The surface this binder covers is a stretch of loop and the strands beside it, on a carboxypeptidase regulatory-like domain-containing protein from Xanthocytophaga. All structures and changes in binding described here come from computation rather than measurement.

Target: MKKAALGLLILTLLSFAFTTPKQITTTALRVTVLDDAGNIQEGAKVTLYKTQEDFEKEQNPVSAAQTTSNKGFVIFRSLEPKIYYVAVSKGDLDNSGGSTQTQELKSGAVNKVNIIIE

Starting design, a helical minibinder: SEQARENRQVFLENARRFRQNLRNWLNSDDGQQASPKTRQRAQRLLAEIEQRIQQAEGAKEPDEAFFGSTEFLKVLLRLADELIEIMADDDDQ

The predicted pose of the binder on its target:
Amino acid sequence: MKKAALGLLILTLLSFAFTTPKQITTTALRVTVLDDAGNIQEGAKVTLYKTQEDFEKEQNPVSAAQTTSNKGFVIFRSLEPKIYYVAVSKGDLDNSGGSTQTQELKSGAVNKVNIIIE
Amino acid sequence: SEQARENRQVFLENARRFRQNLRNWLNSDDGQQASPKTRQRAQRLLAEIEQRIQQAEGAKEPDEAFFGSTEFLKVLLRLADELIEIMADDDDQ
Repeated sequence: MKKAALGLLILTLLSFAFTTPKQITTTALRVTVLDDAGNIQEGAKVTLYKTQEDFEKEQNPVSAAQTTSNKGFVIFRSLEPKIYYVAVSKGDLDNSGGSTQTQELKSGAVNKVNIIIE
Repeated sequence: SEQARENRQVFLENARRFRQNLRNWLNSDDGQQASPKTRQRAQRLLAEIEQRIQQAEGAKEPDEAFFGSTEFLKVLLRLADELIEIMADDDDQ
């Protein structure tokens, strides 16, 4: 590697190291998982996607899948005020026969959806 | 320092946004239906945010220990997390 190229790489890395983030969003989505009897479901896997294509192809999730707590929900943070697509499964149950998308999220709020698996 | 002045501005912009989001939540249907304990937690957080805004605005030069380090960012992230917890969980265990 030439000395001039190494010097440029080092300067670029130093520039990124001193950047402070400008904005912290509090737009979030709480997903509560219920069975068809309305019982809260602990241990359900919840994955969030930005587009219907990504949801259908199970690709490019917004973040790592989360597992519902004993309260039956997960929270996805740092979201945009958009529609998202939600995939939920637990054992043989999933949400493919029910609701799979949110309304457009309200900025600066924790948006809440209930997802039924069957 | 110039960095601390910039960091104070970042802090104020975010804290003012958190304050507005929390005020909006308190006036929302969800906030009005939240438990008394959750509403008390929200009021305490609002008071802390307002106090931190006043402290940051009240000095001509920024506090270098706070704004010249990562301490201001740690506080912002804690405030955001607590705000989300309040808005996400309207029941106490």

The binder's first helix follows the target's loop from Lys22 to Thr26. Its fifth helix meets the same loop and reaches the target's strands at Arg30, Arg77, Val110 and Lys112. Each round changes the best design so far and is compared with it.

What happens to binding if we go with Asp30Trp/Ile84Gln/Glu85Gln?

Result: Predicted binding gets much weaker. The binder's Asp30 had a salt bridge to the target's Lys112, Ile84 lay against the target's Thr26, Arg77 and Val110, and Glu85 grazed that arginine. The variant cannot be placed reliably, so lost charge pairing and nonpolar contact are only likely causes.

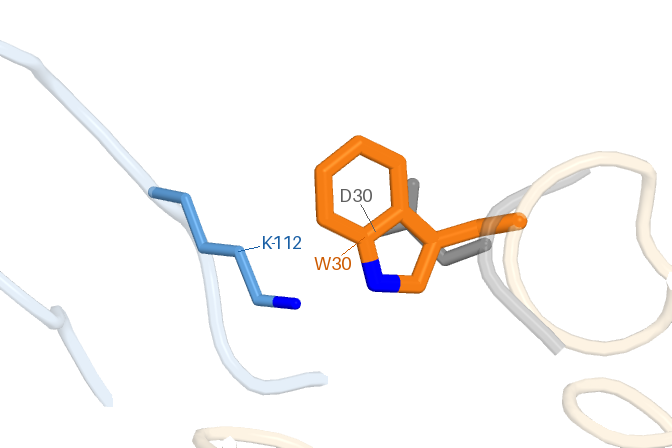
Asp30Trp overlaid on the earlier pose near the target's Lys112, with the old side chain gray, the new one orange and target residues blue. These views use one predicted model apiece and draw its polar contacts as dashes; the text goes by what most predictions agree on, which may be fewer bonds.

What does Asn7Gln/Ala88Tyr do to affinity for the target?

Result: It lowers predicted affinity sharply. The binder's Asn7 only brushed the target's Thr20, while Ala88 touched the target's Val110 and made a backbone hydrogen bond to its Arg30. Tyrosine may be too bulky there, but the variant's pose is too uncertain to tell.

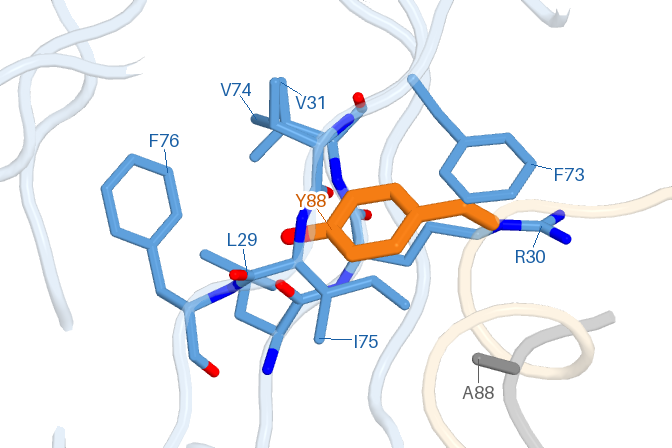
Ala88Tyr overlaid on the earlier pose, near the target's Arg30, Phe73 and Ile75.

Is Gln3Asp/Leu77Tyr a better binder, a worse one, or equivalent?

Result: A better binder, as predicted. The binder's position 3 gives up a faint contact with the target's Thr20, and Tyr77 rests on the target's Ile24 as leucine did. The ring may cover that nonpolar side chain more fully, though neither replacement is tested alone. Both are carried forward.

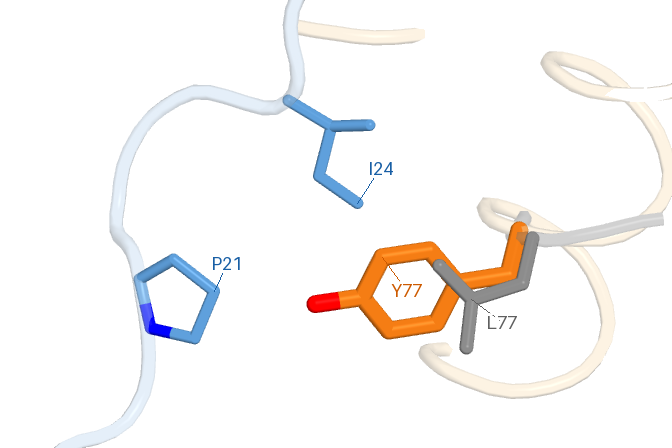
Leu77Tyr beside the target's Pro21 and Ile24.

How does binding respond to Arg17Gln/Ala80Ile?

Result: Modelled binding gets far weaker. The binder's Arg17 lay along the target's Gln23 and hydrogen-bonded to the backbone of its Ile24; glutamine merely skims Gln23. Ile80 presses on the target's Ile24, which alanine hardly reached. The lost bond or a poorly fitting branched side chain could be responsible.

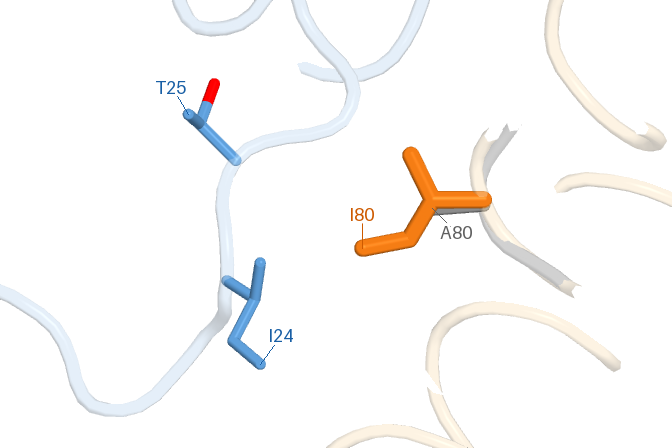
Ala80Ile near the target's Ile24 and Thr25, with the old binder overlaid on the new pose.

What does Leu73Gln/Ala88Leu do to affinity?

Result: It greatly lowers computed affinity. The binder's Gln73 adds hydrogen bonds to the target's Thr20 and Thr19 backbone. Leu88 reaches the target's Ile75 but loses the backbone bond to its Arg30, and the binder's Ile84 leaves the target's Arg77. The larger residue at 88 may displace the helix end.

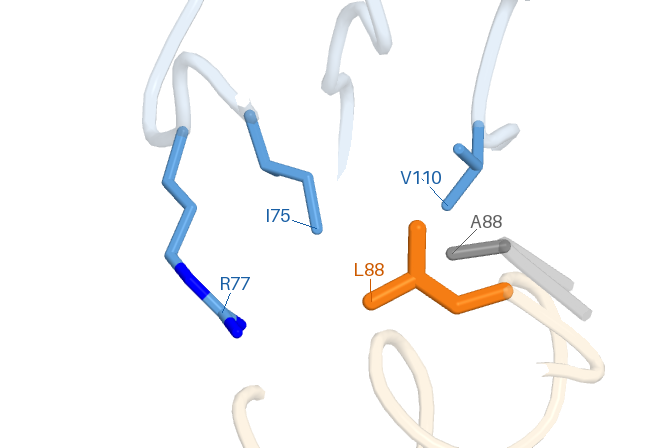
Ala88Leu among the target's Ile75, Arg77 and Val110.

Is Ala88Gly/Asp89Leu better, worse or equivalent?

Result: Equivalent, by prediction. The binder's Gly88 keeps the backbone bond to the target's Arg30 but loses touch with its Val110. Leu89, in a binder loop, trades a faint contact with the target's Lys112 for its nonpolar Phe73 and Ile75. Gains and losses may cancel, and neither replacement is kept.

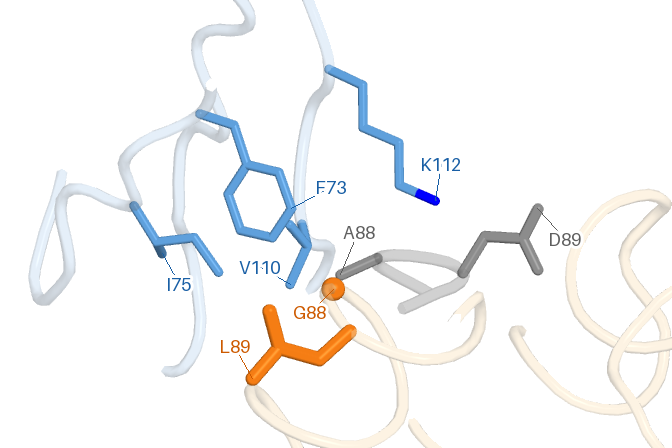
Ala88Gly/Asp89Leu near the target's Phe73, Ile75, Val110 and Lys112.

What happens if we go with Asn21Asp/Glu71Ala/Ile84Thr?

Result: Binding is expected to weaken greatly. The binder's Asp21 preserves the hydrogen bond to the target's Thr26, and position 71 makes no lasting contact either way. Smaller, more polar Thr84 keeps the target's Arg77 but lets go of its Thr26 and Val110, the likeliest source of the loss.

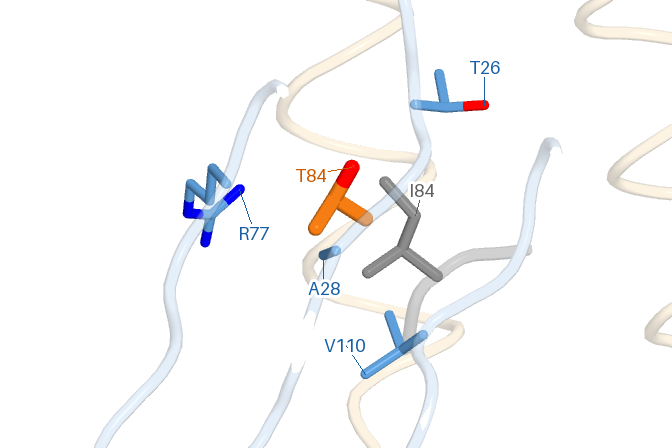
Ile84Thr facing the target's Thr26, Ala28, Arg77 and Val110.

What does Asn21Asp/Asp30Glu/Ala80Arg do to affinity?

Result: It raises predicted affinity. The binder's Asp21 and Glu30 retain their predecessors' bonds to the target's Thr26 and Lys112. Where alanine scarcely reached, Arg80 lies across the target's Ile24 and Thr26 and hydrogen-bonds to its Ser78, and the binder's Ile84 gains the target's Ala28. Arginine's long stem and polar tip plausibly suit this mixed surface, though its share is not isolated. All three are carried forward.

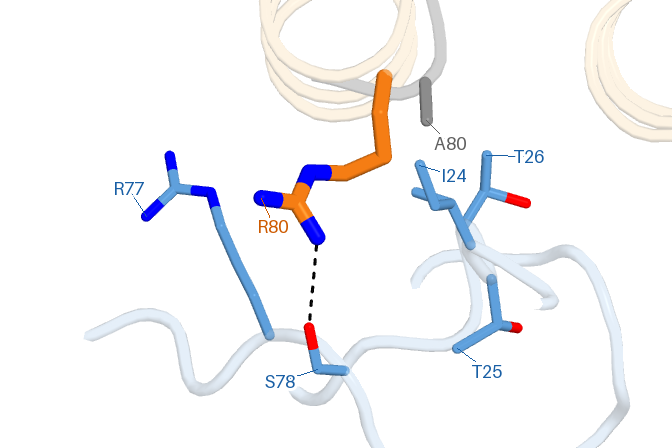
Ala80Arg beside the target's Ile24, Thr25, Thr26 and Ser78.

Does Glu13Gln make a better, worse or equivalent binder?

Result: An equivalent one in the model. The binder's Glu13 had no stable contact, and glutamine just brushes the target's Lys22, so this charge seems to matter little. Glutamate stays.

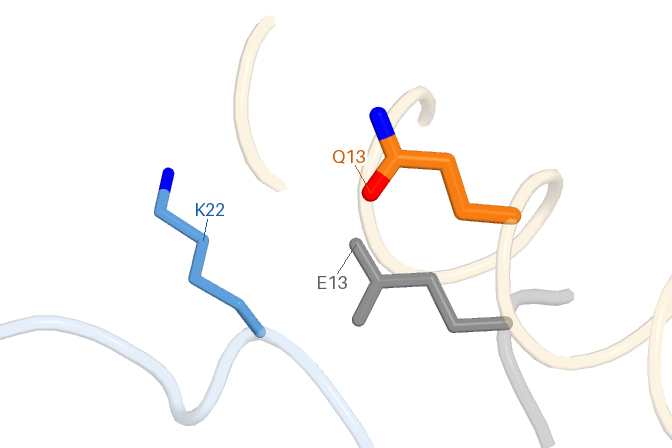
Glu13Gln near the target's Lys22.

What happens to binding with Asn27Gln/Arg80Ala/Met87Arg?

Result: Predicted binding gets weaker. The binder's position 27 remains off the interface, while Ala80 loses the bond to the target's Ser78 and most contact with its Ile24 and Thr26. Arg87 hydrogen-bonds to the backbone of the target's Gly108 but leaves its Ala109, which methionine covered. The new bond apparently does not make up for these losses.

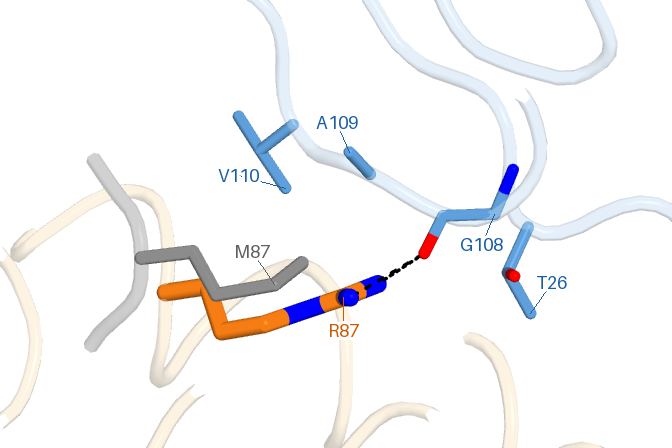
Met87Arg near the target's Gly108, Ala109 and Val110.

What does Leu83Ile do to affinity?

Result: It raises computed affinity. Both binder side chains sit against the target's Thr26, so the contacts do not explain the gain; isoleucine's branching may simply fit more snugly. It is carried forward.

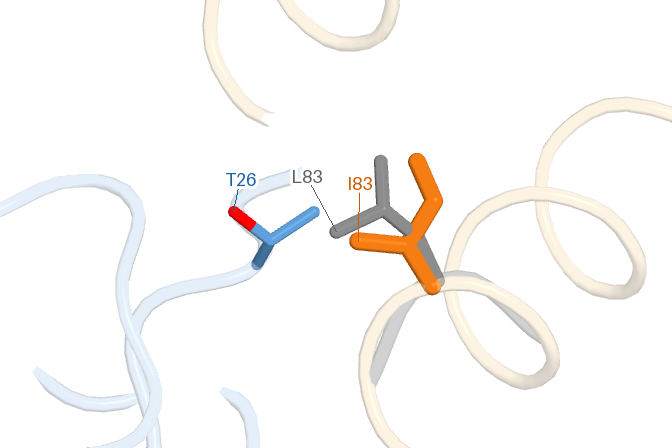
Leu83Ile at the target's Thr26, with the old binder overlaid on the new pose.

Is Ile84Leu/Met87Leu/Ala88Glu better, worse or equivalent?

Result: A much worse binder, by prediction. Both new leucines lose the target's Val110; Leu84 also loses its Ala28, and Leu87 the backbone bond to its Lys112. Glu88 reaches that valine and pairs with the target's Arg77 but gives up the backbone bond to its Arg30. The binder's Glu30 salt bridge goes too, suggesting that this end of the interface shifts.

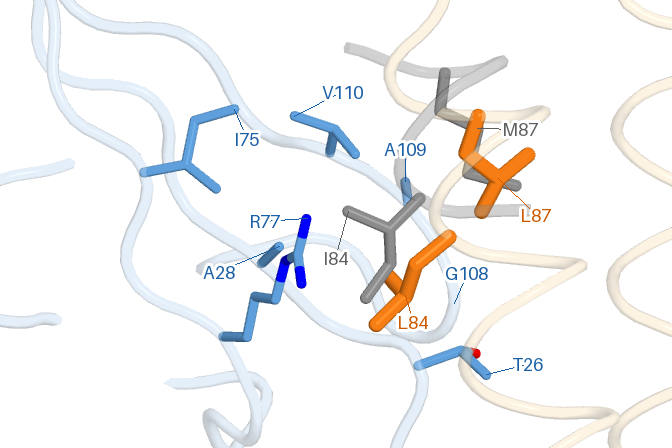
Ile84Leu/Met87Leu near the target's Thr26, Ala28, Ala109 and Val110.

What happens if we go with Asp21Gln/Met87Gln?

Result: Modelled binding gets much weaker. The binder's Gln21 still hydrogen-bonds to the target's Thr26 but leaves its Gly108. Gln87 keeps the target's Val110 and the backbone bond to its Lys112 but leaves its Ala109. Close cover of this small-residue loop seems to matter, though either replacement could be responsible.

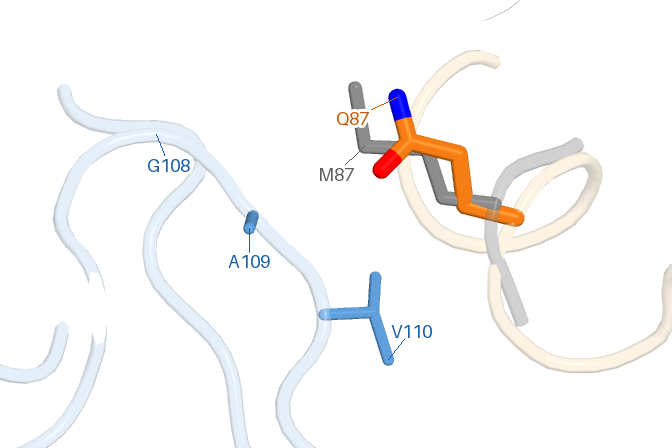
Met87Gln beside the target's Gly108, Ala109 and Val110.

What does Arg17Gln alone do to affinity?

Result: It leaves predicted affinity about unchanged, although the binder's position 17 loses the target's Gln23 and the binder's Asn14 no longer rests on the target's Ile24. This points to Ala80Ile in the earlier losing pair, though the surrounding design has since changed. Arginine stays.

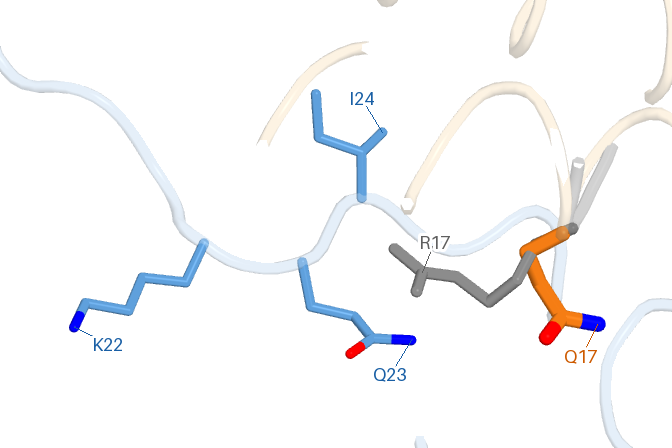
Arg17Gln near the target's Lys22, Gln23 and Ile24.

Is Leu73Gln/Arg80Thr better, worse or equivalent?

Result: A worse binder in the model. Neither residue at the binder's position 73 holds a contact here. Thr80 still touches the target's Ile24 and Thr26 but misses its Thr25 and the hydrogen bond to its Ser78, probably because it is too short.

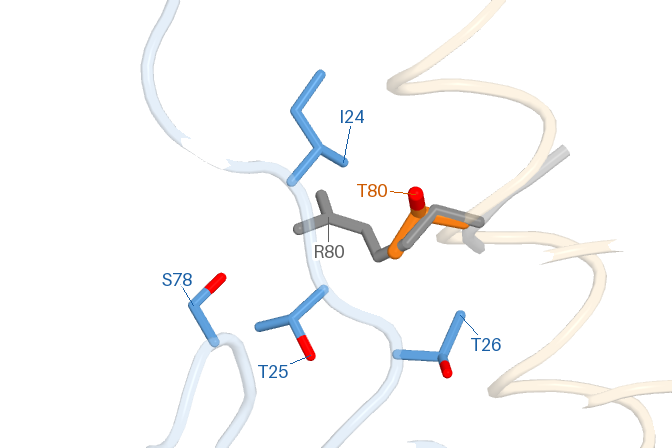
Arg80Thr beside the target's Ile24, Thr25, Thr26 and Ser78.

How does binding respond to Ile84Leu/Asp90Val?

Result: It is expected to weaken. The binder's Leu84 keeps isoleucine's other partners but again misses the target's Val110, suggesting that shape matters as well as nonpolar character. Val90 settles on the target's Phe73, which aspartate only grazed, but also removes a charge near a basic surface.

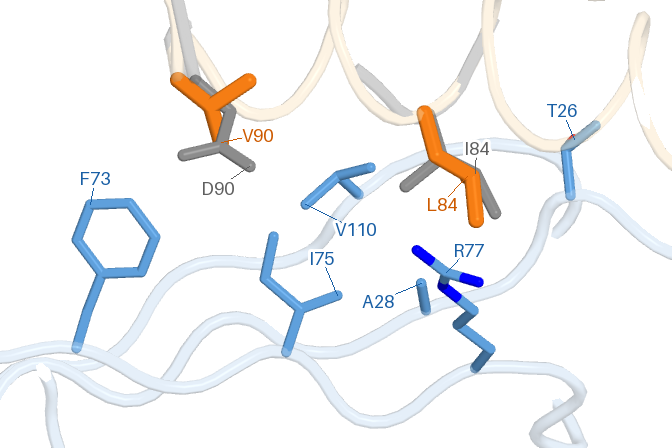
Ile84Leu/Asp90Val near the target's Thr26, Phe73, Arg77 and Val110.

What does Arg17Glu/Tyr77Asn/Ala88Val do to affinity?

Result: It lowers predicted affinity. The binder's Glu17 and Asn77 only skim the target's Gln23 and Ile24, and hydrogen bonds from the binder's Asn14 to the target's Lys22 and from Arg80 to the target's Ser78 disappear. Val88 keeps its backbone bond and adds the target's Phe73, Ile75 and Val110, but the looser hold on the loop seems to outweigh this.

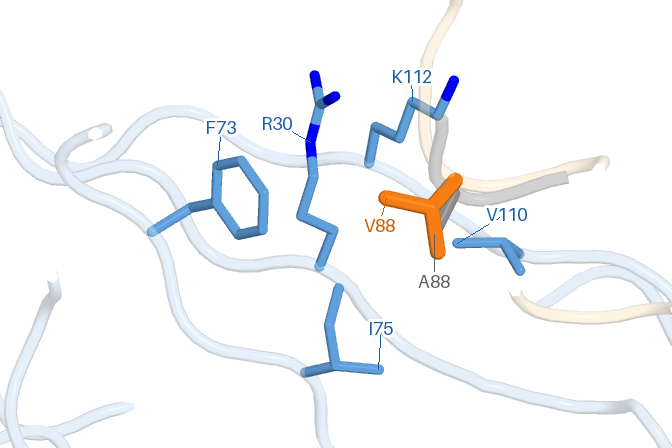
Ala88Val among the target's Arg30, Phe73, Ile75 and Val110.

Is Glu6Asp/Phe18Leu/Glu30Gln better, worse or equivalent?

Result: A worse binder, as computed. The binder's position 6 stays clear of the target. Leu18 hardly reaches the target's Ile24 and Thr26, which the phenylalanine ring covered, and neutral Gln30 loses the salt bridge to the target's Lys112. Either loss could account for the drop.

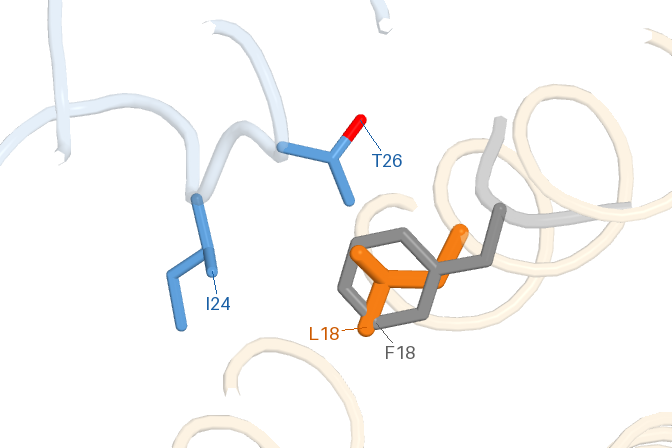
Phe18Leu near the target's Ile24 and Thr26.

The best design overall carries Gln3Asp/Asn21Asp/Asp30Glu/Leu77Tyr/Ala80Arg/Leu83Ile. It is predicted to bind far better than the start, with a confidently modelled interface.

Final design: SEDARENRQVFLENARRFRQDLRNWLNSDEGQQASPKTRQRAQRLLAEIEQRIQQAEGAKEPDEAFFGSTEFLKVLYRLRDEIIEIMADDDDQ

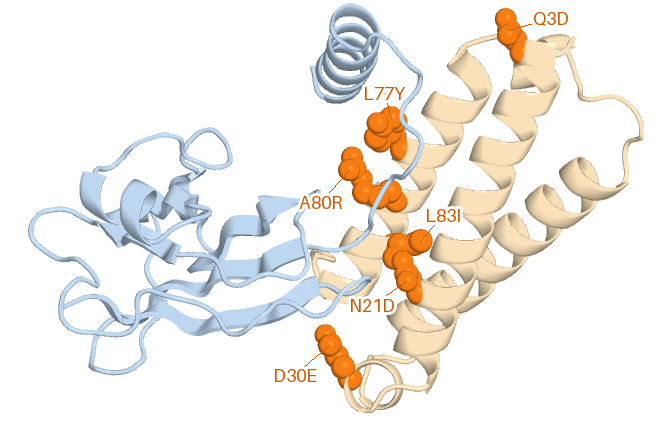
The final complex, with the target pale blue, the binder pale orange and side chains that differ from the start as orange spheres.

What does this target want from a binder?

The predictions favor nonpolar cover of the target's Ile24 and Thr26, supplied by the binder's Phe18, Leu76, Tyr77 and Ile83, with a long Arg80 reaching on to the target's Ser78. Around the target's Gly108 to Val110, they favor Ile84, Met87 and a short hydrogen-bonding residue at binder position 21. An acid at binder position 30 pairs with the target's Lys112, and a small residue at 88 preserves the backbone bond to its Arg30. The binder's Asn14, bonded to the target's loop backbone, and Asp81, paired with its Arg77, also hold the interface but were never varied.

The predictions argue against shortening binder positions 18, 77 or 80, swapping Ile84 for leucine or a polar residue, replacing Met87, removing the charge at 30, or enlarging 88. These warnings come from combined replacements, so each single position is less certain than the overall pattern.